The target was GrpE, the bacterial nucleotide exchange factor that helps the chaperone DnaK release ADP. The binder was a minibinder of three helices joined by loops.

Target sequence (GrpE): MAQDIKNEEVEEVQEEEVVKTAEETTPEKSELDLANERADEFENKYLRAHAEMQNIQRRANEERQNLQRYRSQDLAKAILPSLDNLERALAVEGLTDDVKKGLGMVQESLIHALKEEGIEEIAADGEFDHNYHMAIQTLPADDEHPVDTIAQVFQKGYKLHDRILRPAMVVVYN

Starting design (binder): MSEEEIEEIFKERKEAFKAAFKAKGASDEAIEFFEEFLDNFEEAAKKYLKKDGGDSGEEIFAKVFKALEKAHKSLSQ

Predicted structure:
């Protein structure tokens, strides 16, 4: 009788502490729940790694396309003095029509070849644009020559696609 | 293509054009500027064509060489 009462009181106290401990650990995960959580974790790692790999491939492809698109930039810059010298030859006084035709044929062929490779002259026949032009001299503006318009071109500018190789050097009205 | 091969090609082009332009009455000044055009183009070719591995300039220079040959042929007629 006394042993049973003492044992029950001890068991009640242990049960109450166990209940409190069990309440803190009651959300026990079964072996199936733990396996499913691990499976979800690996799936999420796989999907994240797969997405990262796709992003790496996309960025690598974009970089490769840009390198290919601009591969001739240094060569194009090196050719620009040749274009300037050909312009000087065409500007010589007293050229015969046959000589002008010959020089013009070389110039047109070179410009065509450069254009096929994405190299084009910068337009310099309108408003001054500081992204494309460099003002080296100014003339007074008036009613017929508005402020910030290009008066003449001292040196042609060129671009490779959307990238400036050399700005056009211009005279601007202001 | 070797630097020496490039130099020989441009030497031949300069002599051919010089003769053709003189025959058409070009002044020494016009010929000098044209030769400077060829000299600058030769320097670009020597710098970029002798590099291997997909030199992006090969097609540009091939087109220009073909155009120079065509222009000389027309000028010499």
């Amino acid at each position: 009788m006394a042993q049973d009462i003492k044992n029950e009181e001890v068991e009640e106290v242990q049960e109450e502490e166990v209940v409190k401990t069990a309440e803190e650990t009651t959300p026990e995960k079964s072996e199936l729940d733990l396996a499913n959580e691990r499976a979800d974790e690996f799936e999420n790692k796989y999907l994240r790694a797969h997405a990262e790999m796709q992003n790496i491939q996309r960025r690598a492809n974009e970089e490769r396309q840009n390198l290919q698109r601009y591969r001739s930039q240094d060569l194009a810059k090196a050719i620009l003095p040749s274009l300037d010298n050909l312009e000087r030859a065409l500007a010589v006084e007293g050229l015969t029509d046959d000589v002008k035709k010959g020089l013009g044929m070389v110039q047109e062929s070179l410009i065509h070849a450069l254009k096929e490779e994405g190299i084009e002259e910068i337009a310099a026949d309108g408003e001054f644009d500081h992204n494309y032009h460099m003002a080296i001299q100014t003339l007074p503006a008036d009613d017929e020559h508005p402020v910030d318009t290009i008066a003449q071109v001292f040196q042609k500018g060129y671009k490779l696609h959307d990238r400036i190789l050399r700005p056009a050097m211009v005279v601007v009205y202001n | 293509m070797s630097e020496e091969e490039i130099e020989e090609i441009f030497k031949e082009r300069k002599e051919a054009f010089k003769a053709a332009f003189k025959a058409k009455g070009a002044s020494d000044e016009a010929i000098e500027f044209f030769e400077e055009f060829l000299d600058n183009f030769e320097e670009a070719a020597k710098k970029y064509l002798k590099k291997d591995g997909g030199d992006s300039g090969e097609e540009i220079f091939a087109k220009v060489f073909k155009a120079l040959e065509k222009a000389h042929k027309s000028l010499s007629q």

The site lay on two target helices and the loop between them. The first helix offered R71, D74, L75, A78, I79, S82, N85, L86, R88 and A89; the loop offered V92, L95 and T96; the second helix offered D98, V99, G102, L103, V106, S109, L110, A113, E116 and E117. The surface was therefore a nonpolar strip edged with polar and charged groups, the acids E116 and E117 at one end. In the starting design, binder helix 2 supplied most of the aromatic side chains facing this strip, while helices 1 and 3 flanked it.

All structures and binding effects described here were computed, not measured in an experiment. Each mutant was compared with the reference, meaning the best design so far; the starting design was the first reference.

### Mutant 1: F34→M + E59→Y

Predicted affinity was essentially unchanged, and the reference stayed as it was. On binder helix 2, F34 had touched target L86, L103 and V106; M34 kept only L103. On helix 3, E59 had sat near target E117, a like charge, whereas Y59 lay against A113, E116 and E117. Binder K63 lost its salt bridges to E116 and E117. The gains at Y59 may have offset the losses elsewhere.

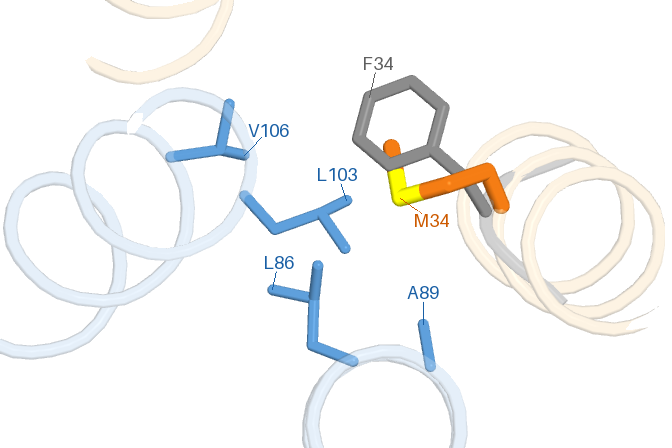
Close-up of F34→M, with the old side chain in gray, the new one in orange and the target's L86, A89, L103 and V106 in blue. Throughout, dashed lines are the polar contacts of just the one model drawn; the description keeps to bonds found in a majority of the models.

### Mutant 2: F37→L + Y48→F

This mutant was predicted to bind much worse and was not adopted. Both positions were on binder helix 2. F37 had covered target S82, N85, L86, V106 and L110; L37 kept S82 and L86, along with its backbone hydrogen bond to S82. Y48 had met D74, L75 and A78, and F48 lost A78. Contacts shrank at both positions, so the loss could not be assigned to either one.

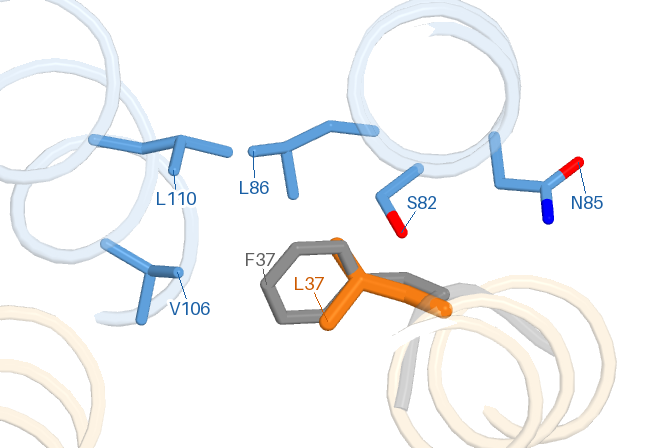
Close-up of F37→L, with target residues S82, N85, L86, V106 and L110.

### Mutant 3: A30→N + A71→I

The pair was predicted to impair binding, and the reference was retained. A30, on binder helix 2, had rested against target V92. N30 kept that contact and added a side-chain hydrogen bond to the backbone of A89. On helix 3, I71 kept A71's contacts with M105 and V106 and gained G102. Binder F17 and F34 both lost V106. The local gains did not explain the result; a polar side chain beside nonpolar V92 may have been one cost.

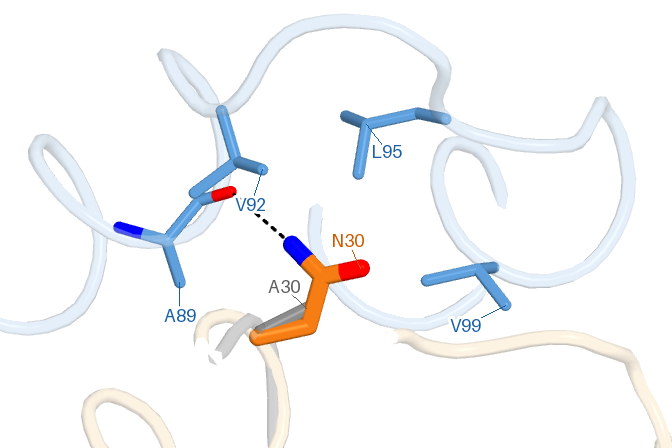
Close-up of A30→N, with target residues A89, V92, L95 and V99.

### Mutant 4: F33→K + L68→F

The calculation strongly disfavored this mutant, which was set aside. On binder helix 2, F33 had lain across target R88, A89 and V92; K33 held only A89. On helix 3, L68 had made slight contact with V106, and F68 made a fuller one. Lysine's positive charge probably suited a patch containing nonpolar V92 and positively charged R88 poorly, though L68→F was not tested separately.

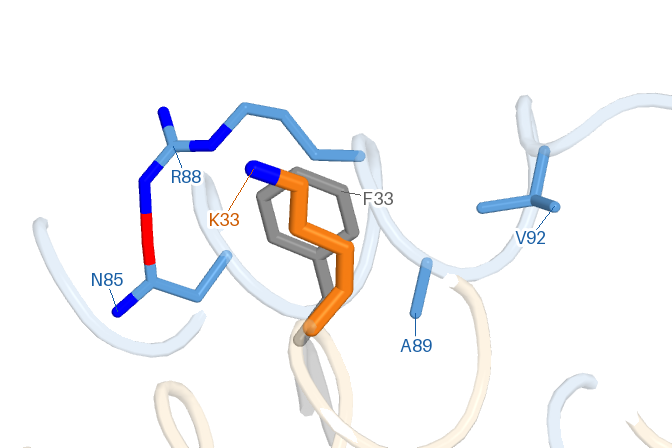
Close-up of F33→K, with target residues N85, R88, A89 and V92.

### Mutant 5: F41→E + F61→D

A large drop in affinity was predicted, so neither mutation was kept. In the reference, binder F41 on helix 2 touched target I79 and its backbone hydrogen-bonded to S82, while F61 on helix 3 touched L75. The mutant's placement was too uncertain for its contacts to be compared. Both mutations put a negative charge where a nonpolar ring had faced a nonpolar target residue, a likely penalty.

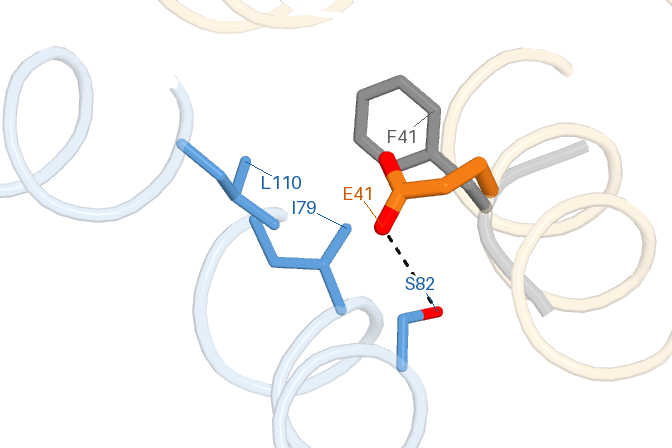
Close-up of F41→E, with target residues I79, S82 and L110.

### Mutant 6: Y48→A + S56→P

Binding was predicted to be worse, and the reference did not change. Y48, near the end of binder helix 2, had covered target D74, L75 and A78; A48 left only a slight contact with L75. P56, on helix 3, still met R71 as S56 had. Binder F17 also lost V106. Alanine's small size probably left the surface near L75 and A78 less covered, although the proline was not isolated.

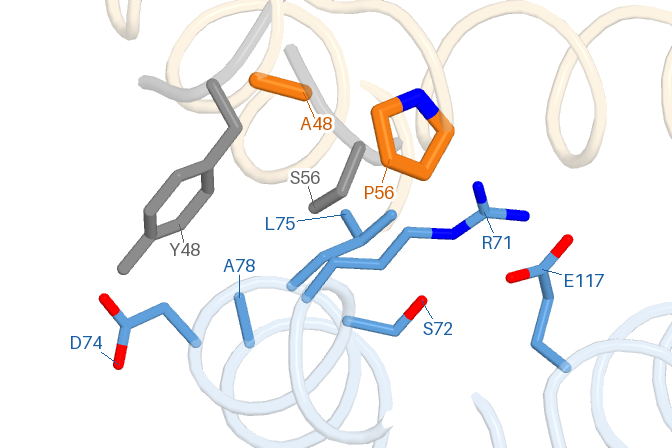
Close-up of Y48→A and S56→P, with target residues R71, S72, D74, L75, A78 and E117.

### Mutant 7: F41→Y + A44→L

This combination was predicted to bind far worse and was rejected. On binder helix 2, Y41 was left with only marginal contact to target I79 and S82, and the backbone hydrogen bond to S82 was gone. L44 kept A44's contact with A78 and added I79. Elsewhere, binder F17, F21 and F37 lost V106, G102 and L110 respectively. Leucine's extra bulk at position 44 may have disturbed the neighboring fit.

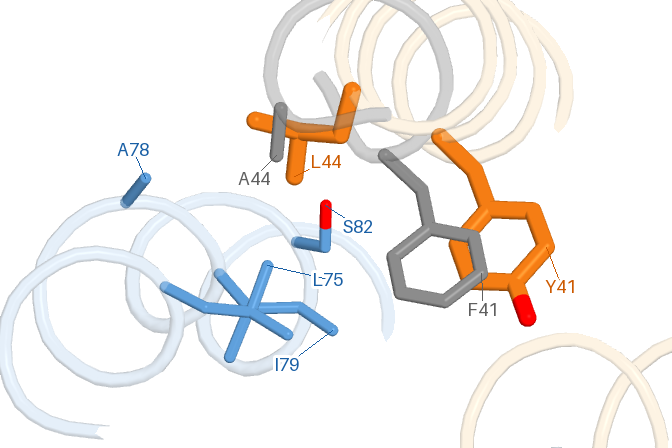
Close-up of F41→Y and A44→L, with target residues L75, A78, I79 and S82.

### Mutant 8: F37→L + E59→D

Predicted affinity decreased sharply, leaving the reference in place. L37 again kept target S82 and L86 but lost N85, V106 and L110. On binder helix 3, D59 formed a salt bridge with target R71, replacing E59's unfavorable proximity to E117. Binder A30, F34 and F61 lost V92, L86 and L75. The new salt bridge evidently did not compensate for the mutant's other changes.

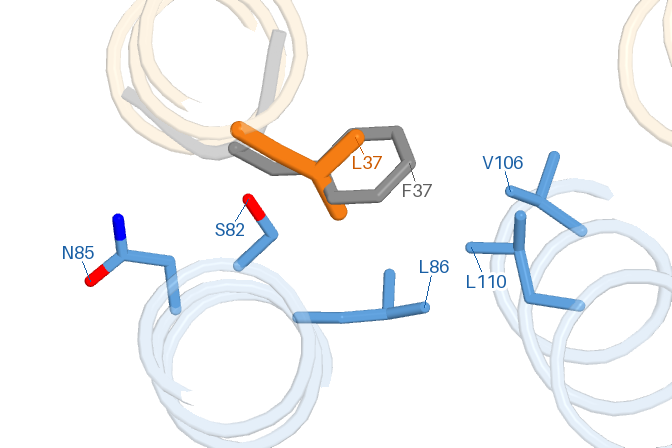
Second close-up of F37→L, here from the mutant with E59→D, with target residues S82, N85, L86, V106 and L110.

### Mutant 9: F41→L + G53→L

The pair was predicted to improve binding, and both mutations were carried into the new reference. L41 kept F41's contact with target I79 and its backbone hydrogen bond to S82, and also lay against S82. L53, in the loop between binder helices 2 and 3, had no steady target contact, as with G53 before it. Leucine probably suited position 41 by staying nonpolar, but the contribution of L53 was unresolved.

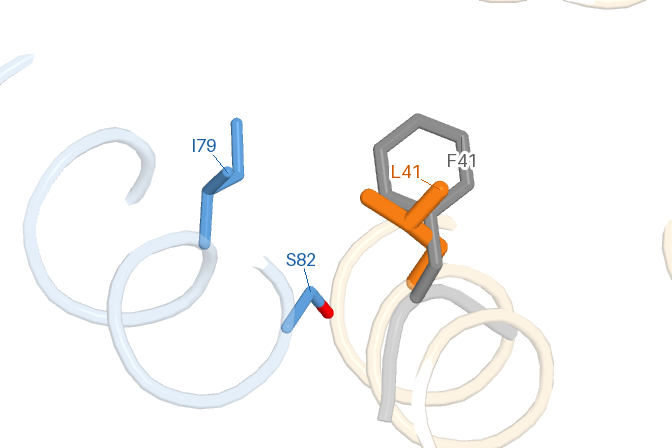
Close-up of F41→L, with target residues I79 and S82.

### Mutant 10: F17→W + F37→K

The calculation ranked this mutant far below the reference, which was kept. Binder F17 on helix 1 had touched target V106, and F37 had touched S82, L86, V106 and L110. No dependable placement was obtained for the mutant, so its new contacts could not be read. A charged lysine among nonpolar L86, V106 and L110 was a probable liability; the effect of W17 remained unknown.

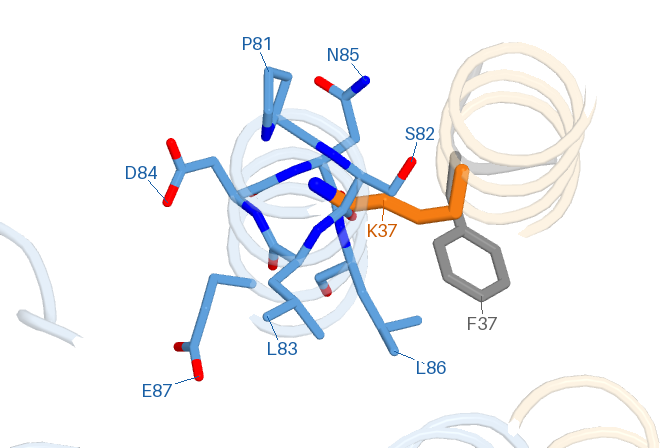
Close-up of F37→K, with the mutant laid onto the earlier design's pose and target residues P81, S82, L83, D84, N85, L86 and E87 drawn.

### Mutant 11: N40→D + A67→M

Binding was predicted to be much weaker, and the mutations were dropped. On binder helix 2, D40 kept N40's contact with target S82 and added P81 and a hydrogen bond to N85. On helix 3, M67 still met S109. Binder V64 lost L110, and K63 lost its packing against E117. The local contacts did not account for so large a loss.

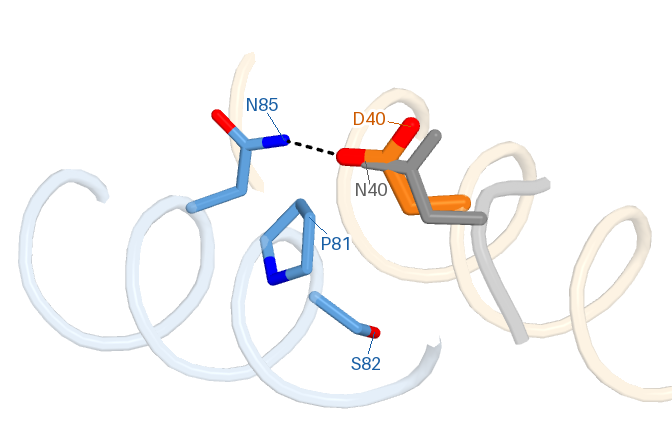
Close-up of N40→D, with target residues P81, S82 and N85.

### Mutant 12: D55→S + K63→R

No meaningful change was predicted, and the reference stood. Both positions were on binder helix 3. D55 had only grazed target R71, and S55 made no steady contact. R63 kept K63's contacts with A113, E116 and E117, and its salt bridge to E117, but lost the one to E116. Retaining the positive charge beside two acids probably made the exchange tolerable.

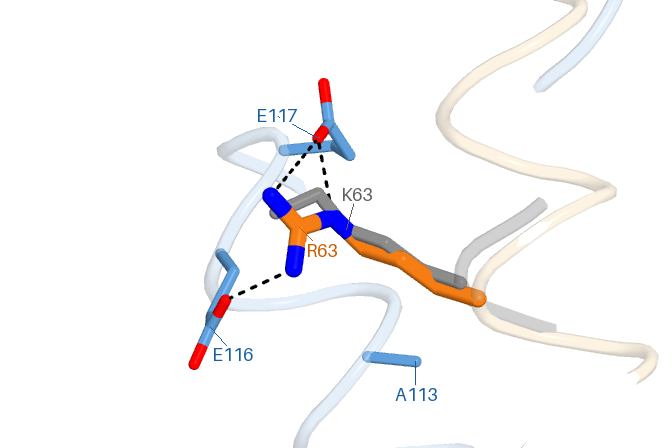
Close-up of K63→R, with target residues A113, E116 and E117.

### Mutant 13: K24→I + A44→L

Affinity was predicted to fall steeply, so the reference was unaltered. On binder helix 1, I24 kept K24's contact with target D98 and gained V99, but lost the backbone hydrogen bond to T96. L44 again touched A78 and I79. Binder E29 and A30 both lost V92. Replacing lysine also removed a positive charge near acidic D98, a plausible cost, but A44→L was present too.

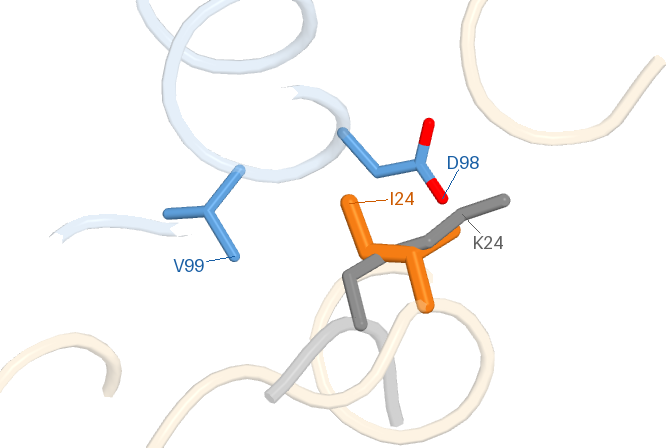
Close-up of K24→I, with target residues D98 and V99.

### Mutant 14: D55→N + E59→R

The mutant was predicted to bind about as well as the reference, which was not replaced. On binder helix 3, N55 lost D55's slight contact with target R71. R59 formed a salt bridge with E117, where E59 had presented a like charge. Opposite charges made that contact reasonable, yet it brought no predicted gain overall.

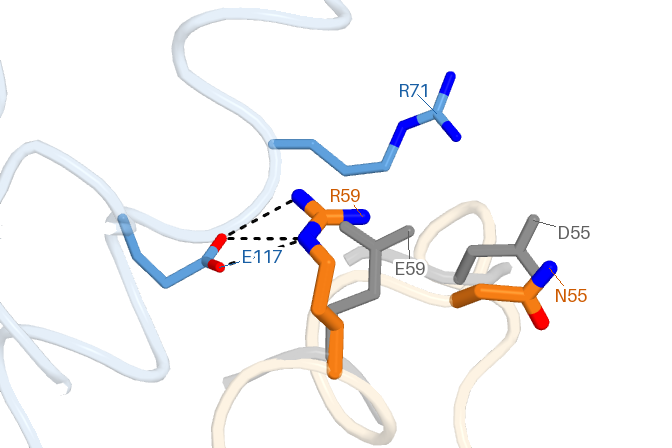
Close-up of D55→N and E59→R, with target residues R71 and E117.

### Mutant 15: F33→L + E36→D

Predicted binding was level with the reference, so nothing was carried forward. On binder helix 2, L33 kept target A89 but lost R88 and V92. D36 only skimmed N85, losing E36's backbone hydrogen bond to it. Binder A30 also lost V92. Leucine's nonpolar character may have helped position 33 tolerate the smaller contact.

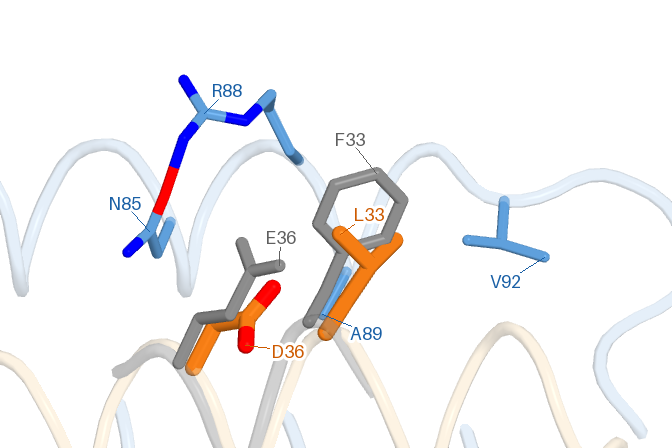
Close-up of F33→L and E36→D, with target residues N85, R88, A89 and V92.

### Mutant 16: S56→I + A71→F

This mutant was favored by the calculation and became the new reference, with L41 and L53 retained. On binder helix 3, I56 kept S56's contact with target R71 and added S72 and E117, though S56's hydrogen bond to S72 was lost. A71 had touched only V106; F71 reached V99, G102, L103 and V106. Binder K24 gained a salt bridge with D98, while F17 and F21 lost some contacts. The larger nonpolar ring at position 71 probably helped, but the two mutations were not separated.

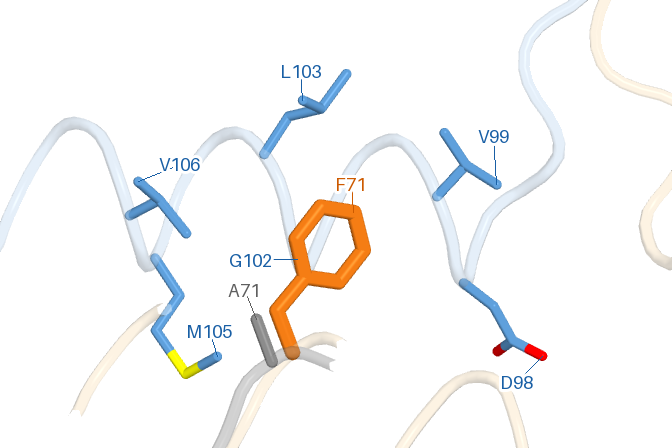
Close-up of A71→F, with the old binder laid onto the new pose and target residues D98, V99, G102, L103, M105 and V106 drawn.

### Mutant 17: E7→R + F37→A

Predicted affinity was about the same, and the reference was kept. Position 7, on binder helix 1, had no steady target contact before or after. A37 kept target S82, N85 and L86 and the backbone hydrogen bond to S82, but lost V106 and the backbone bond to N85. Binder L41 gained packing against S82 and L110, which may have compensated for the smaller side chain.

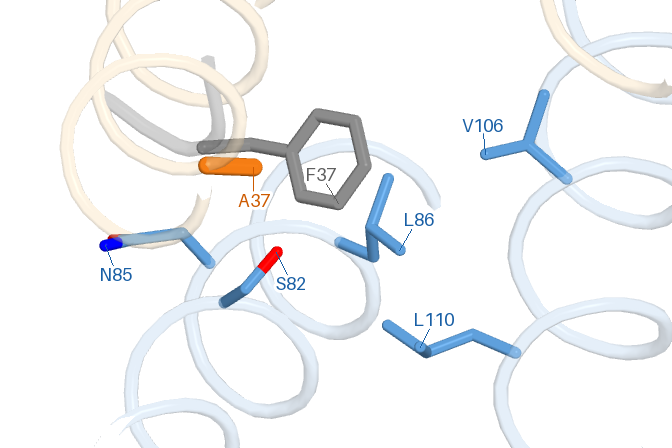
Close-up of F37→A, with target residues S82, N85, L86, V106 and L110.

### Final design and what the target favored

The best design was the reference set by mutant 16. It carried F41→L, G53→L, S56→I and A71→F and was predicted to bind better than the starting design.

Final design (binder): MSEEEIEEIFKERKEAFKAAFKAKGASDEAIEFFEEFLDNLEEAAKKYLKKDLGDIGEEIFAKVFKALEKFHKSLSQ

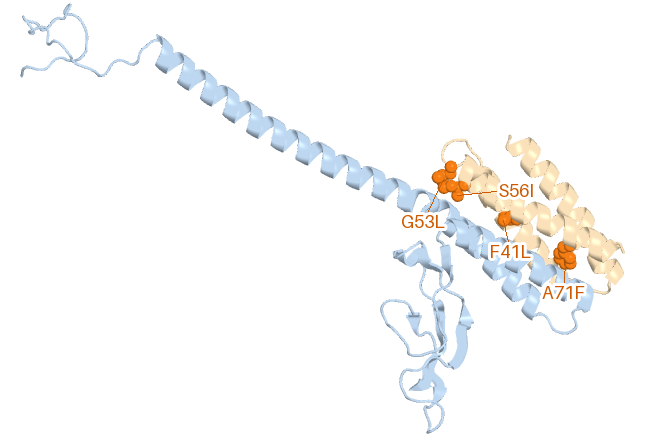
The whole final complex, with the target in pale blue, the binder in pale orange and the side chains that differ from the start shown as orange spheres.

The predictions favored a nonpolar core on binder helix 2, completed by helix 3. Position 41 favored leucine near target I79 and S82; mutants with tyrosine or glutamate there fared much worse, though each carried a second mutation. Position 33 tolerated leucine beside A89, while the lysine mutant lost heavily. Position 37 was less clear: lysine and leucine appeared in much weaker mutants, yet alanine was tolerated in the final background, so a large side chain was not strictly required.

Small alanine was the safer choice at position 44, facing A78, since both mutants with leucine there were strongly disfavored. Tyrosine at position 48 covered D74, L75 and A78, and neither mutant that replaced it did well. On helix 3, phenylalanine at position 71 and isoleucine at position 56 were favored as a pair; isoleucine at 71 had appeared in a weaker mutant with A30→N.

At the edges, a positive charge suited position 63 near E116 and E117, and lysine at position 24 suited D98. Position 59 accepted tyrosine or arginine without gain. The predictions advised against placing charges in the nonpolar strip, adding bulk at position 44, or assuming that one new polar contact would repay losses elsewhere.